Antibody Fv variants against a DUF3106 domain-containing protein from Alteromonadales

Target sequence: MKIRFAFLSLFIVVRGAVAASELGPPEGVSEEDWKAYLNLKKDRKAMLKKRFENELRIAPPLPPWKKHPDHQSGSMFWRMGVGEEYLTDYFSVYLKYASDDELKAYKLKYPAPRGWQDWYKEN

Starting Fv: VH: EVQLQESGPGLVQPSQSLSITCTVSGFILERYAIHWVRQSPGKGLEWLGVIQFYDRLEYNAAFISRLSISKDNSKSQVFFKMNSLQTNDTAIYFCVRSDRKNFPMDYWGQGTLVTVSA VL: DVLMTQTPLSLPVSLGDQASISCRSSQTLLDSDGYNYLEWYLQKPGQSPKLLIYKASNRFSGVPDRFSGSGSGTDFTLKISRVEAADLGVYYCFQIVQSPMTFGGGTKLEIK

Modelled complex:
Amino acid sequence: MKIRFAFLSLFIVVRGAVAASELGPPEGVSEEDWKAYLNLKKDRKAMLKKRFENELRIAPPLPPWKKHPDHQSGSMFWRMGVGEEYLTDYFSVYLKYASDDELKAYKLKYPAPRGWQDWYKEN
Amino acid sequence: EVQLQESGPGLVQPSQSLSITCTVSGFILERYAIHWVRQSPGKGLEWLGVIQFYDRLEYNAAFISRLSISKDNSKSQVFFKMNSLQTNDTAIYFCVRSDRKNFPMDYWGQGTLVTVSA
Amino acid sequence: DVLMTQTPLSLPVSLGDQASISCRSSQTLLDSDGYNYLEWYLQKPGQSPKLLIYKASNRFSGVPDRFSGSGSGTDFTLKISRVEAADLGVYYCFQIVQSPMTFGGGTKLEIK
């Protein structure tokens, strides 16, 4: 997947909650765990979309290299905790839902340094 | 019972592409990260990349120009594709799960041998 | 890249001996949260690597307490208090602190 591939299955998917719930769990996963997962996934997708509309569109997030400048793109900081959350729940959400004009202005205001340029490609 | 199993072509000719499918069971794929690691006699173990929670991707820079990782959470499958193979890409290729919170690579597939030979 | 150097390359032992394997990294593996993110794996002949230790000193589930990890920063040690036949194979250290994540070259634990 391209860099935007980080979102391939996140939000583009039709919220076919009924269709997804009819697939049944993968091998070795209980019906209860599968149902809980499907509910959490639906709720999270809705929550992130509301975050964009109500917060991030109005006040775009600082990109990671401005928000946490002491952490290089390849560092473990971005794989868990607050760093991961910032990438998944804020930065990537803005890149995903912002209009082409909004993204153009954003990228001009915040040029990506080395190590972060792939986040701007095609997305 | 956590399991990962790689399925690959075995033999590939130079300059061709490699595709490997990792099929997992015993856990919900989307909730974990899946790493790709290869092992060769000349270079030992090499970490190639990872597809994480919410499909975040991270590639070893040495492979980024020819490597693509993707997944289908509904099928519990992760896909590995590497272009422009050469003989020094002969290795056993593993898919490996990591626990998101602790991030250790806790369960490994059996590995699939890929031989690149003219 | 973080270079991971293991010594010795080969460690011949008798069963019941204590064994000690060293791993050095070219950069600190200590994170700001106070933990060292170094892992140890054992690969037995014909098998995939298996996780033994994570965060330098935490044994993974099912790993016998004769395995212990220690160290901080750039210097780490794996100790086996009484080597058993099941412990023979190649031991690898691994860092996750900086991309690309990197393995050590391995230490082969084998019978004298």
């Amino acid at each position: 997947m391209k860099i935007r591939f980080a979102f391939l299955s996140l939000f583009i998917v039709v919220r076919g909650a009924v269709a997804a719930s009819e697939l049944g769990p993968p091998e070795g996963v209980s019906e209860e765990d599968w149902k809980a997962y499907l509910n959490l996934k639906k709720d999270r997708k809705a929550m992130l979309k509301k975050r964009f509309e109500n917060e991030l569109r109005i006040a775009p997030p600082l990109p990671p290299w401005k928000k946490h400048p002491d952490h290089q793109s390849g560092s473990m900081f971005w794989r868990m905790g607050v760093g991961e959350e910032y990438l998944t729940d804020y930065f990537s959400v803005y890149l995903k839902y912002a209009s082409d004009d909004e993204l153009k202005a954003y990228k001009l205001k915040y040029p990506a340094p080395r190590g972060w340029q792939d986040w701007y490609k095609e997305n | 019972e956590v399991q990962l199993q790689e399925s690959g072509p075995g033999l590939v000719q130079p300059s061709q592409s490699l595709s490997i499918t990792c099929t997992v069971s015993g856990f919900i794929l989307e909730r974990y990260a899946i790493h790709w690691v290869r092992q060769s006699p000349g270079k030992g173990l090499e970490w190639l990349g990872v597809i994480q929670f919410y499909d975040r991707l991270e590639y070893n820079a040495a492979f980024i120009s020819r490597l693509s990782i993707s997944k289908d959470n509904s099928k519990s499958q992760v896909f590995f594709k590497m272009n422009s193979l050469q003989t020094n890409d002969t290795a056993i290729y593993f898919c490996v799960r990591s626990d998101r919170k602790n991030f250790p690579m806790d369960y490994w597939g059996q590995g699939t041998l890929v031989t690149v030979s003219a | 890249d973080v270079l991971m150097t293991q010594t010795p390359l080969s460690l011949p032992v008798s069963l019941g001996d204590q064994a000690s394997i060293s791993c050095r990294s070219s950069q600190t593996l200590l994170d700001s949260d106070g933990y060292n993110y170094l892992e140890w794996y054992l690969q037995k002949p014909g098998q995939s690597p298996k996780l033994l230790i994570y965060k330098a000193s935490n044994r993974f589930s099912g790993v016998p307490d004769r395995f212990s990890g220690s160290g901080s920063g750039t210097d780490f040690t794996l100790k086996i208090s009484r080597v058993e036949a099941a412990d023979l194979g190649v031991y690898y250290c691994f860092q996750i602190v900086q991309s690309p994540m990197t393995f050590g070259g391995g230490t082969k634990l084998e019978i004298k």

The site combines helices and loops of the target. In the starting complex, heavy-chain CDR-H1 lies against target E27, V29, W34, Y37 and K41, while CDR-H2 and CDR-H3 reach target R44, R79, E84, L87 and T88. Light-chain CDR-L3 follows target G74, M76 and R79. Numbering is sequential along each chain.

Every structure and effect here is a prediction, and none rests on a binding measurement. Each mutant is made from, and compared with, the best design so far, called the incumbent.

The first mutant combines heavy-chain I to G at position 28 with light-chain D to G at position 31, and is a far poorer predicted binder. Heavy-chain I28 sits against target V29, W34 and Y37, whereas light-chain D31 only grazes target M76. The mutant cannot be placed reliably on the target. Losing the hydrophobic side chain is a plausible cause, but either glycine could also loosen its loop.

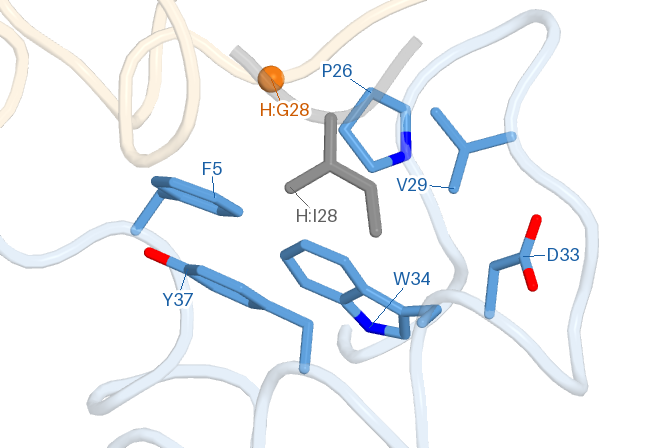
Heavy-chain I to G at position 28, with the old side chain in gray, the new residue in orange and target residues, including V29, W34 and Y37, in blue. Each close-up shows one of several predicted models, with close polar atoms joined by dashes; the text goes by what most predictions agree on, which may be fewer bonds.

Light-chain M to Y at position 101 is predicted to be deleterious. The methionine rests against target R79, and the tyrosine hydrogen-bonds to it instead. Meanwhile heavy-chain E58 loses its salt bridge to that arginine, and light-chain V97 and S99 lose their backbone hydrogen bonds to target M76 and G74. The rigid ring may disturb the fit of its neighbors.

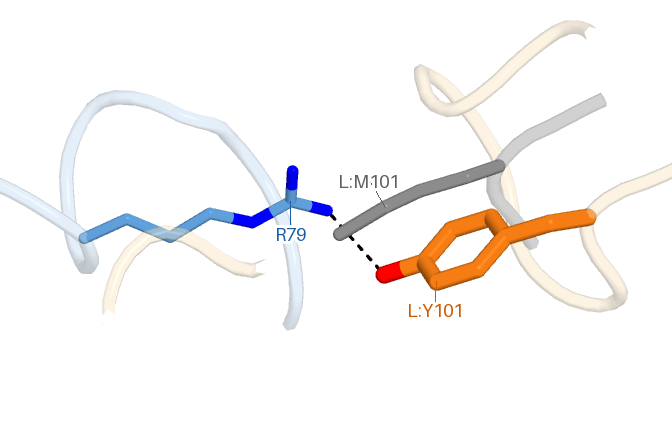
Light-chain M to Y at position 101, beside target R79.

Light-chain S to T at position 99 gives a better predicted binder and becomes the incumbent. Both residues lie against target G74 and share a backbone hydrogen bond with it, so the contacts do not explain the gain. Threonine's branched side chain may help hold CDR-L3 in shape.

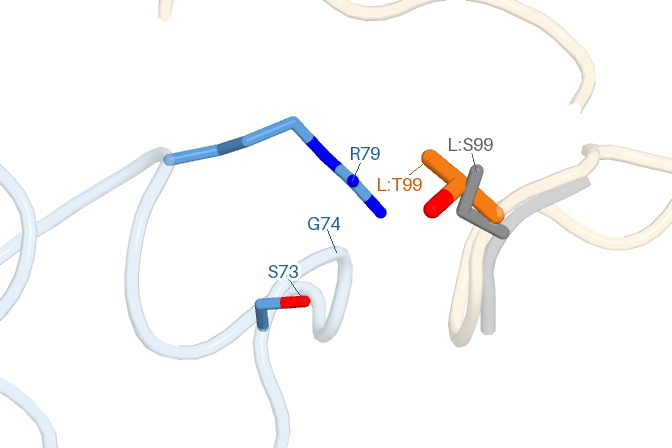
Light-chain S to T at position 99, with target S73, G74 and R79.

With heavy-chain I to V at position 28, the Fv is a poorer predicted binder. Valine still meets target W34 and Y37 but no longer reaches V29, and heavy-chain R100 loses its salt bridge to target E84. Being a carbon shorter, valine probably fills this hydrophobic patch less well.

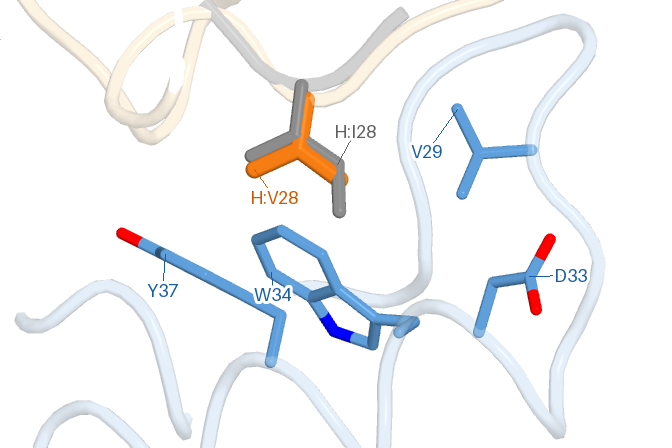
Heavy-chain I to V at position 28, with target V29, D33, W34 and Y37.

Two heavy-chain swaps in CDR-H2, Y to Q at position 54 and R to V at position 56, are together predicted to be neutral. Glutamine keeps the tyrosine's contact with target T88 but gives up its packing and hydrogen bond with R44. Valine stays against target W119, without the arginine's contact with L87 or its bond to the W78 backbone. The Fv shifts, bringing heavy-chain F53 onto target R44 and taking heavy-chain R31 off target Y37. This region seems able to rearrange, and the incumbent stays.

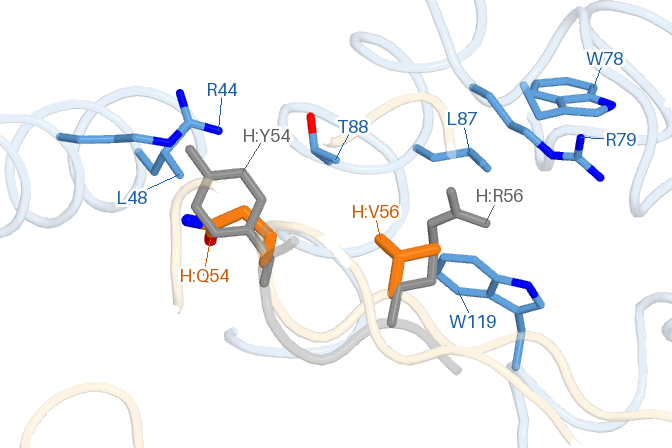
Heavy-chain Y to Q at position 54 and R to V at position 56, with target R44, W78, L87, T88 and W119.

Pairing heavy-chain Y to R at position 54 with light-chain T to S at position 99 is predicted to be deleterious. The arginine forms a salt bridge with target D89, but puts positive charge beside target R44, where tyrosine had a hydrogen bond. The pose moves, and heavy-chain R31 leaves target Y37. Repulsion may contribute, although the serine, with unchanged contacts, undoes an earlier gain and could account for the result alone.

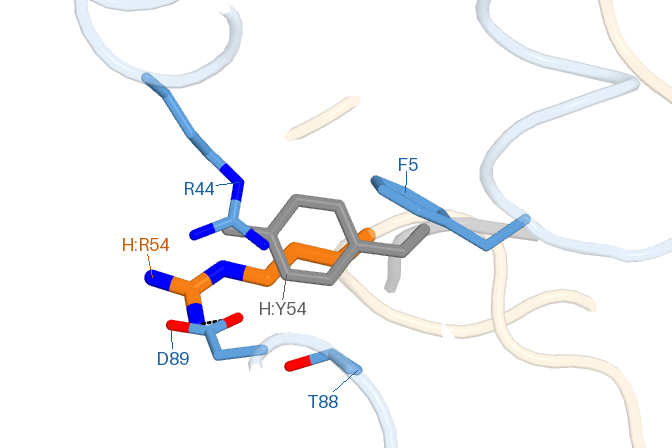
Heavy-chain Y to R at position 54, near target R44, T88 and D89.

Light-chain V to T at position 97 makes a poorer predicted binder. The backbone hydrogen bond to target M76 persists, and the residue's backbone now also bonds to target R79. These contacts leave the decline unexplained, and show that an added hydrogen bond need not improve a design.

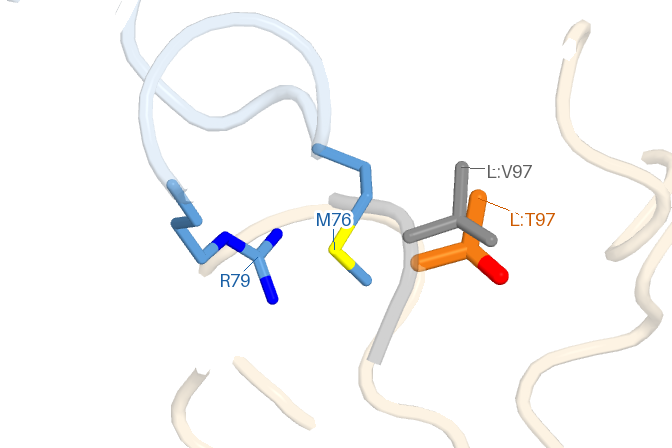
Light-chain V to T at position 97, with target M76 and R79.

Heavy-chain F to K at position 53 is predicted to be neutral and is not kept. Phenylalanine hardly reaches target E84, while lysine forms a salt bridge with it. However, heavy-chain R100 loses its own bridge to that glutamate, so one charge pair appears simply to replace another.

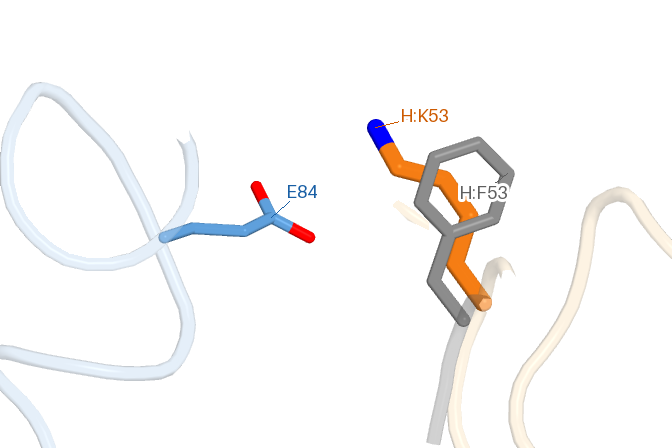
Heavy-chain F to K at position 53, beside target E84.

A mutant with heavy-chain Q to S at position 52 and light-chain T to S at position 99 is a much poorer predicted binder. In the incumbent, the glutamine brushes target R79 and the threonine lies on target G74. The mutant yields no dependable complex to compare. Since the starting Fv docks with light-chain S99, suspicion falls on the heavy-chain swap or on the combination.

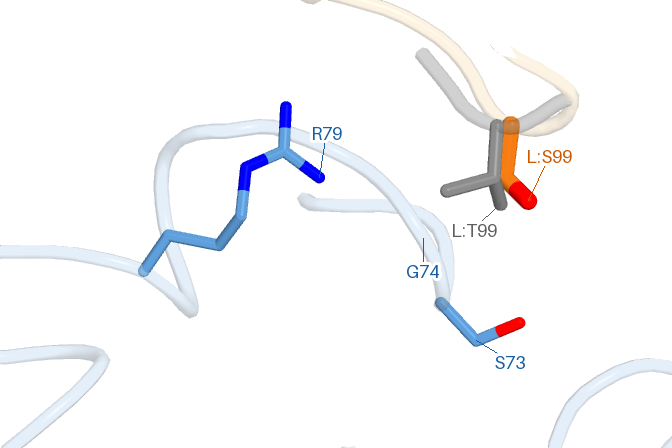
Light-chain T to S at position 99, with the mutant overlaid on the incumbent's pose near target S73, G74 and R79.

Heavy-chain F to Y at position 53 and S to D at position 98 are jointly predicted to be beneficial, and both are carried forward. Tyrosine turns a marginal contact with target E84 into packing and a hydrogen bond, as suits a hydroxyl facing a carboxylate. Heavy-chain R56 leaves target L87. Heavy-chain position 98 has no stable target contact before or after, so tyrosine offers the more visible explanation, but an effect of aspartate on CDR-H3 cannot be excluded.

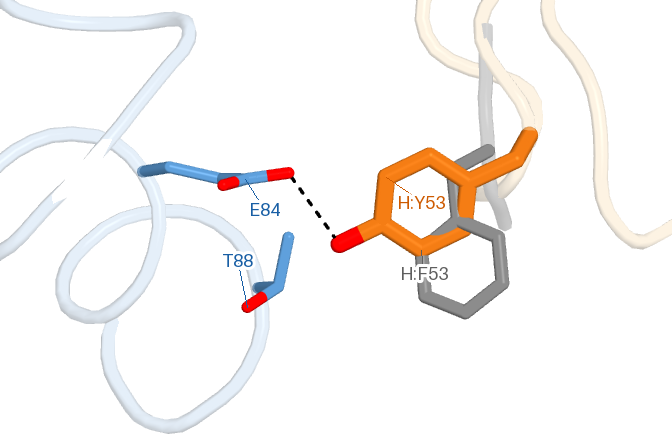
Heavy-chain F to Y at position 53, with target E84 and T88.

Combining heavy-chain I to M at position 28 with light-chain I to E at position 96 is predicted to be strongly deleterious. Methionine retains the contacts with target V29, W34 and Y37 and adds D33. Glutamate, like isoleucine, lies against target M76 and bonds through its backbone to target R79. No lost contact explains the drop. Placing a charge against hydrophobic M76 may be costly, as may a more flexible side chain in CDR-H1.

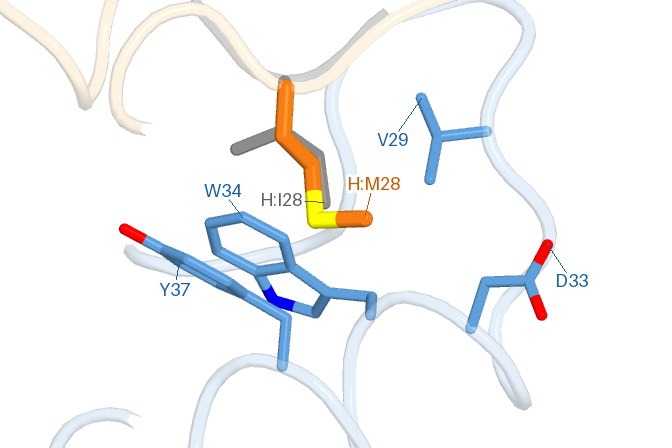
Heavy-chain I to M at position 28, with target V29, D33, W34 and Y37.

Heavy-chain E to M at position 58 plus light-chain Q to E at position 98 gives a comparable predicted binder, and the incumbent stands. Heavy-chain E58 by now only skims target G74 and R79, whereas methionine settles against R79. The light-chain swap gives up a hydrogen bond to target Q72 and close packing with G74, while heavy-chain R56 gains a bond to the target S73 backbone. Gains and losses may cancel.

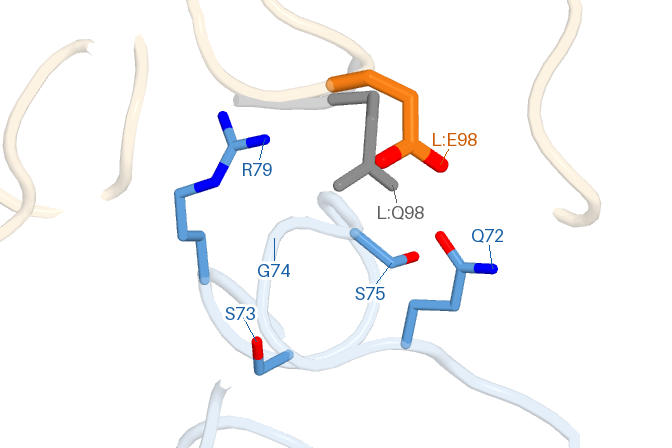
Light-chain Q to E at position 98, with target Q72, S73, G74, S75 and R79.

On its own, light-chain Q to S at position 98 yields a poorer predicted binder. Serine lacks the hydrogen bond to target Q72 and scarcely meets G74, and light-chain M101 comes away from target R79. Glutamate also lacks that bond in the preceding mutant, so side-chain length may matter here, or the accompanying heavy-chain swap may have compensated.

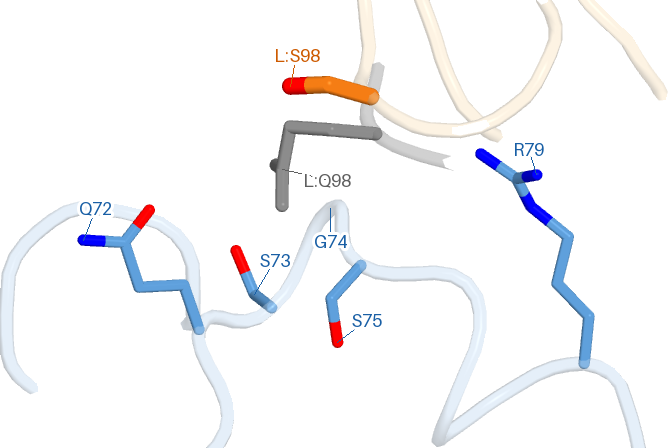
Light-chain Q to S at position 98, with target Q72, G74 and R79.

Heavy-chain E to D at position 30 with R to M at position 31 produces a better predicted binder, the new incumbent. Aspartate keeps the hydrogen bond and packing with target Y37 and the salt bridge to K41, though it no longer lies against the lysine. Methionine takes over arginine's contact with target Y37, which also gains a hydrogen bond from heavy-chain N73. A shorter acid and an uncharged neighbor may fit around the ring better, but their contributions cannot be separated.

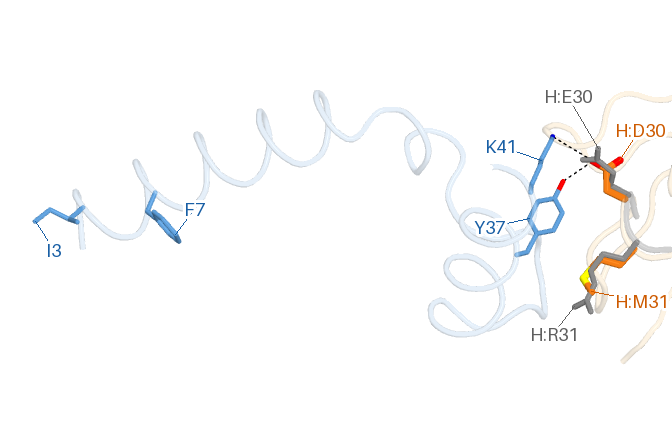
Heavy-chain E to D at position 30 and R to M at position 31, with target Y37 and K41.

Heavy-chain L to P at position 57 and P to A at position 104 are predicted to be beneficial as a pair, and are kept. Neither position holds a lasting target contact before or after, and the bond from heavy-chain N73 to target Y37 disappears. The contacts offer no explanation, though adding and removing prolines could alter the preferred shapes of CDR-H2 and CDR-H3.

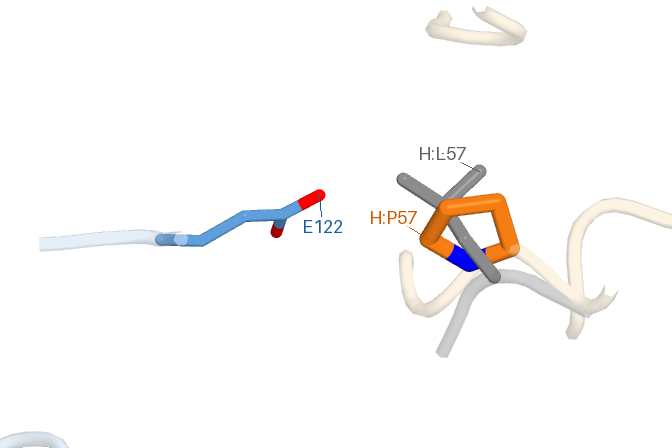
Heavy-chain L to P at position 57, with target E122.

This mutant is the best design overall, and a far better predicted binder than the starting Fv. It carries heavy-chain D30, M31, Y53, P57, D98 and A104, together with light-chain T99.

Final Fv: VH: EVQLQESGPGLVQPSQSLSITCTVSGFILDMYAIHWVRQSPGKGLEWLGVIQYYDRPEYNAAFISRLSISKDNSKSQVFFKMNSLQTNDTAIYFCVRDDRKNFAMDYWGQGTLVTVSA VL: DVLMTQTPLSLPVSLGDQASISCRSSQTLLDSDGYNYLEWYLQKPGQSPKLLIYKASNRFSGVPDRFSGSGSGTDFTLKISRVEAADLGVYYCFQIVQTPMTFGGGTKLEIK

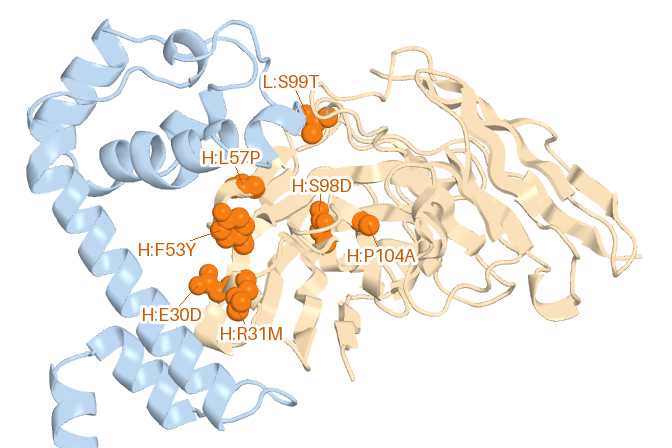
The final complex, with the target in pale blue, the Fv in pale orange and side chains that differ from the start as orange spheres.

Around target V29, W34 and Y37, the predictions favor isoleucine at heavy-chain position 28, with a short acid at 30 reaching target Y37 and K41 and a nonpolar side chain at 31. Heavy-chain G26 adds a backbone bond to target E27. Target E84 appears suited to an aromatic hydrogen-bond donor at heavy-chain position 53, where lysine brings no gain. Heavy-chain positions 54 and 56, facing target T88 and W119, tolerate some change, and loop residues outside the contact surface can also matter.

Along the target stretch from S73 to M80, the favored design sets hydrophobic heavy-chain F103 and light-chain Y37 and I96 against target M76. CDR-L3 supplies backbone hydrogen bonds, and does well with valine at light-chain position 97, glutamine at 98, threonine at 99 and methionine at 101. The predictions argue against shortening heavy-chain I28 or light-chain Q98, and against light-chain T97 or Y101. More tentatively, since the evidence comes from paired swaps, they disfavor heavy-chain M28, S52 and R54, light-chain G31, and an acid at light-chain position 96.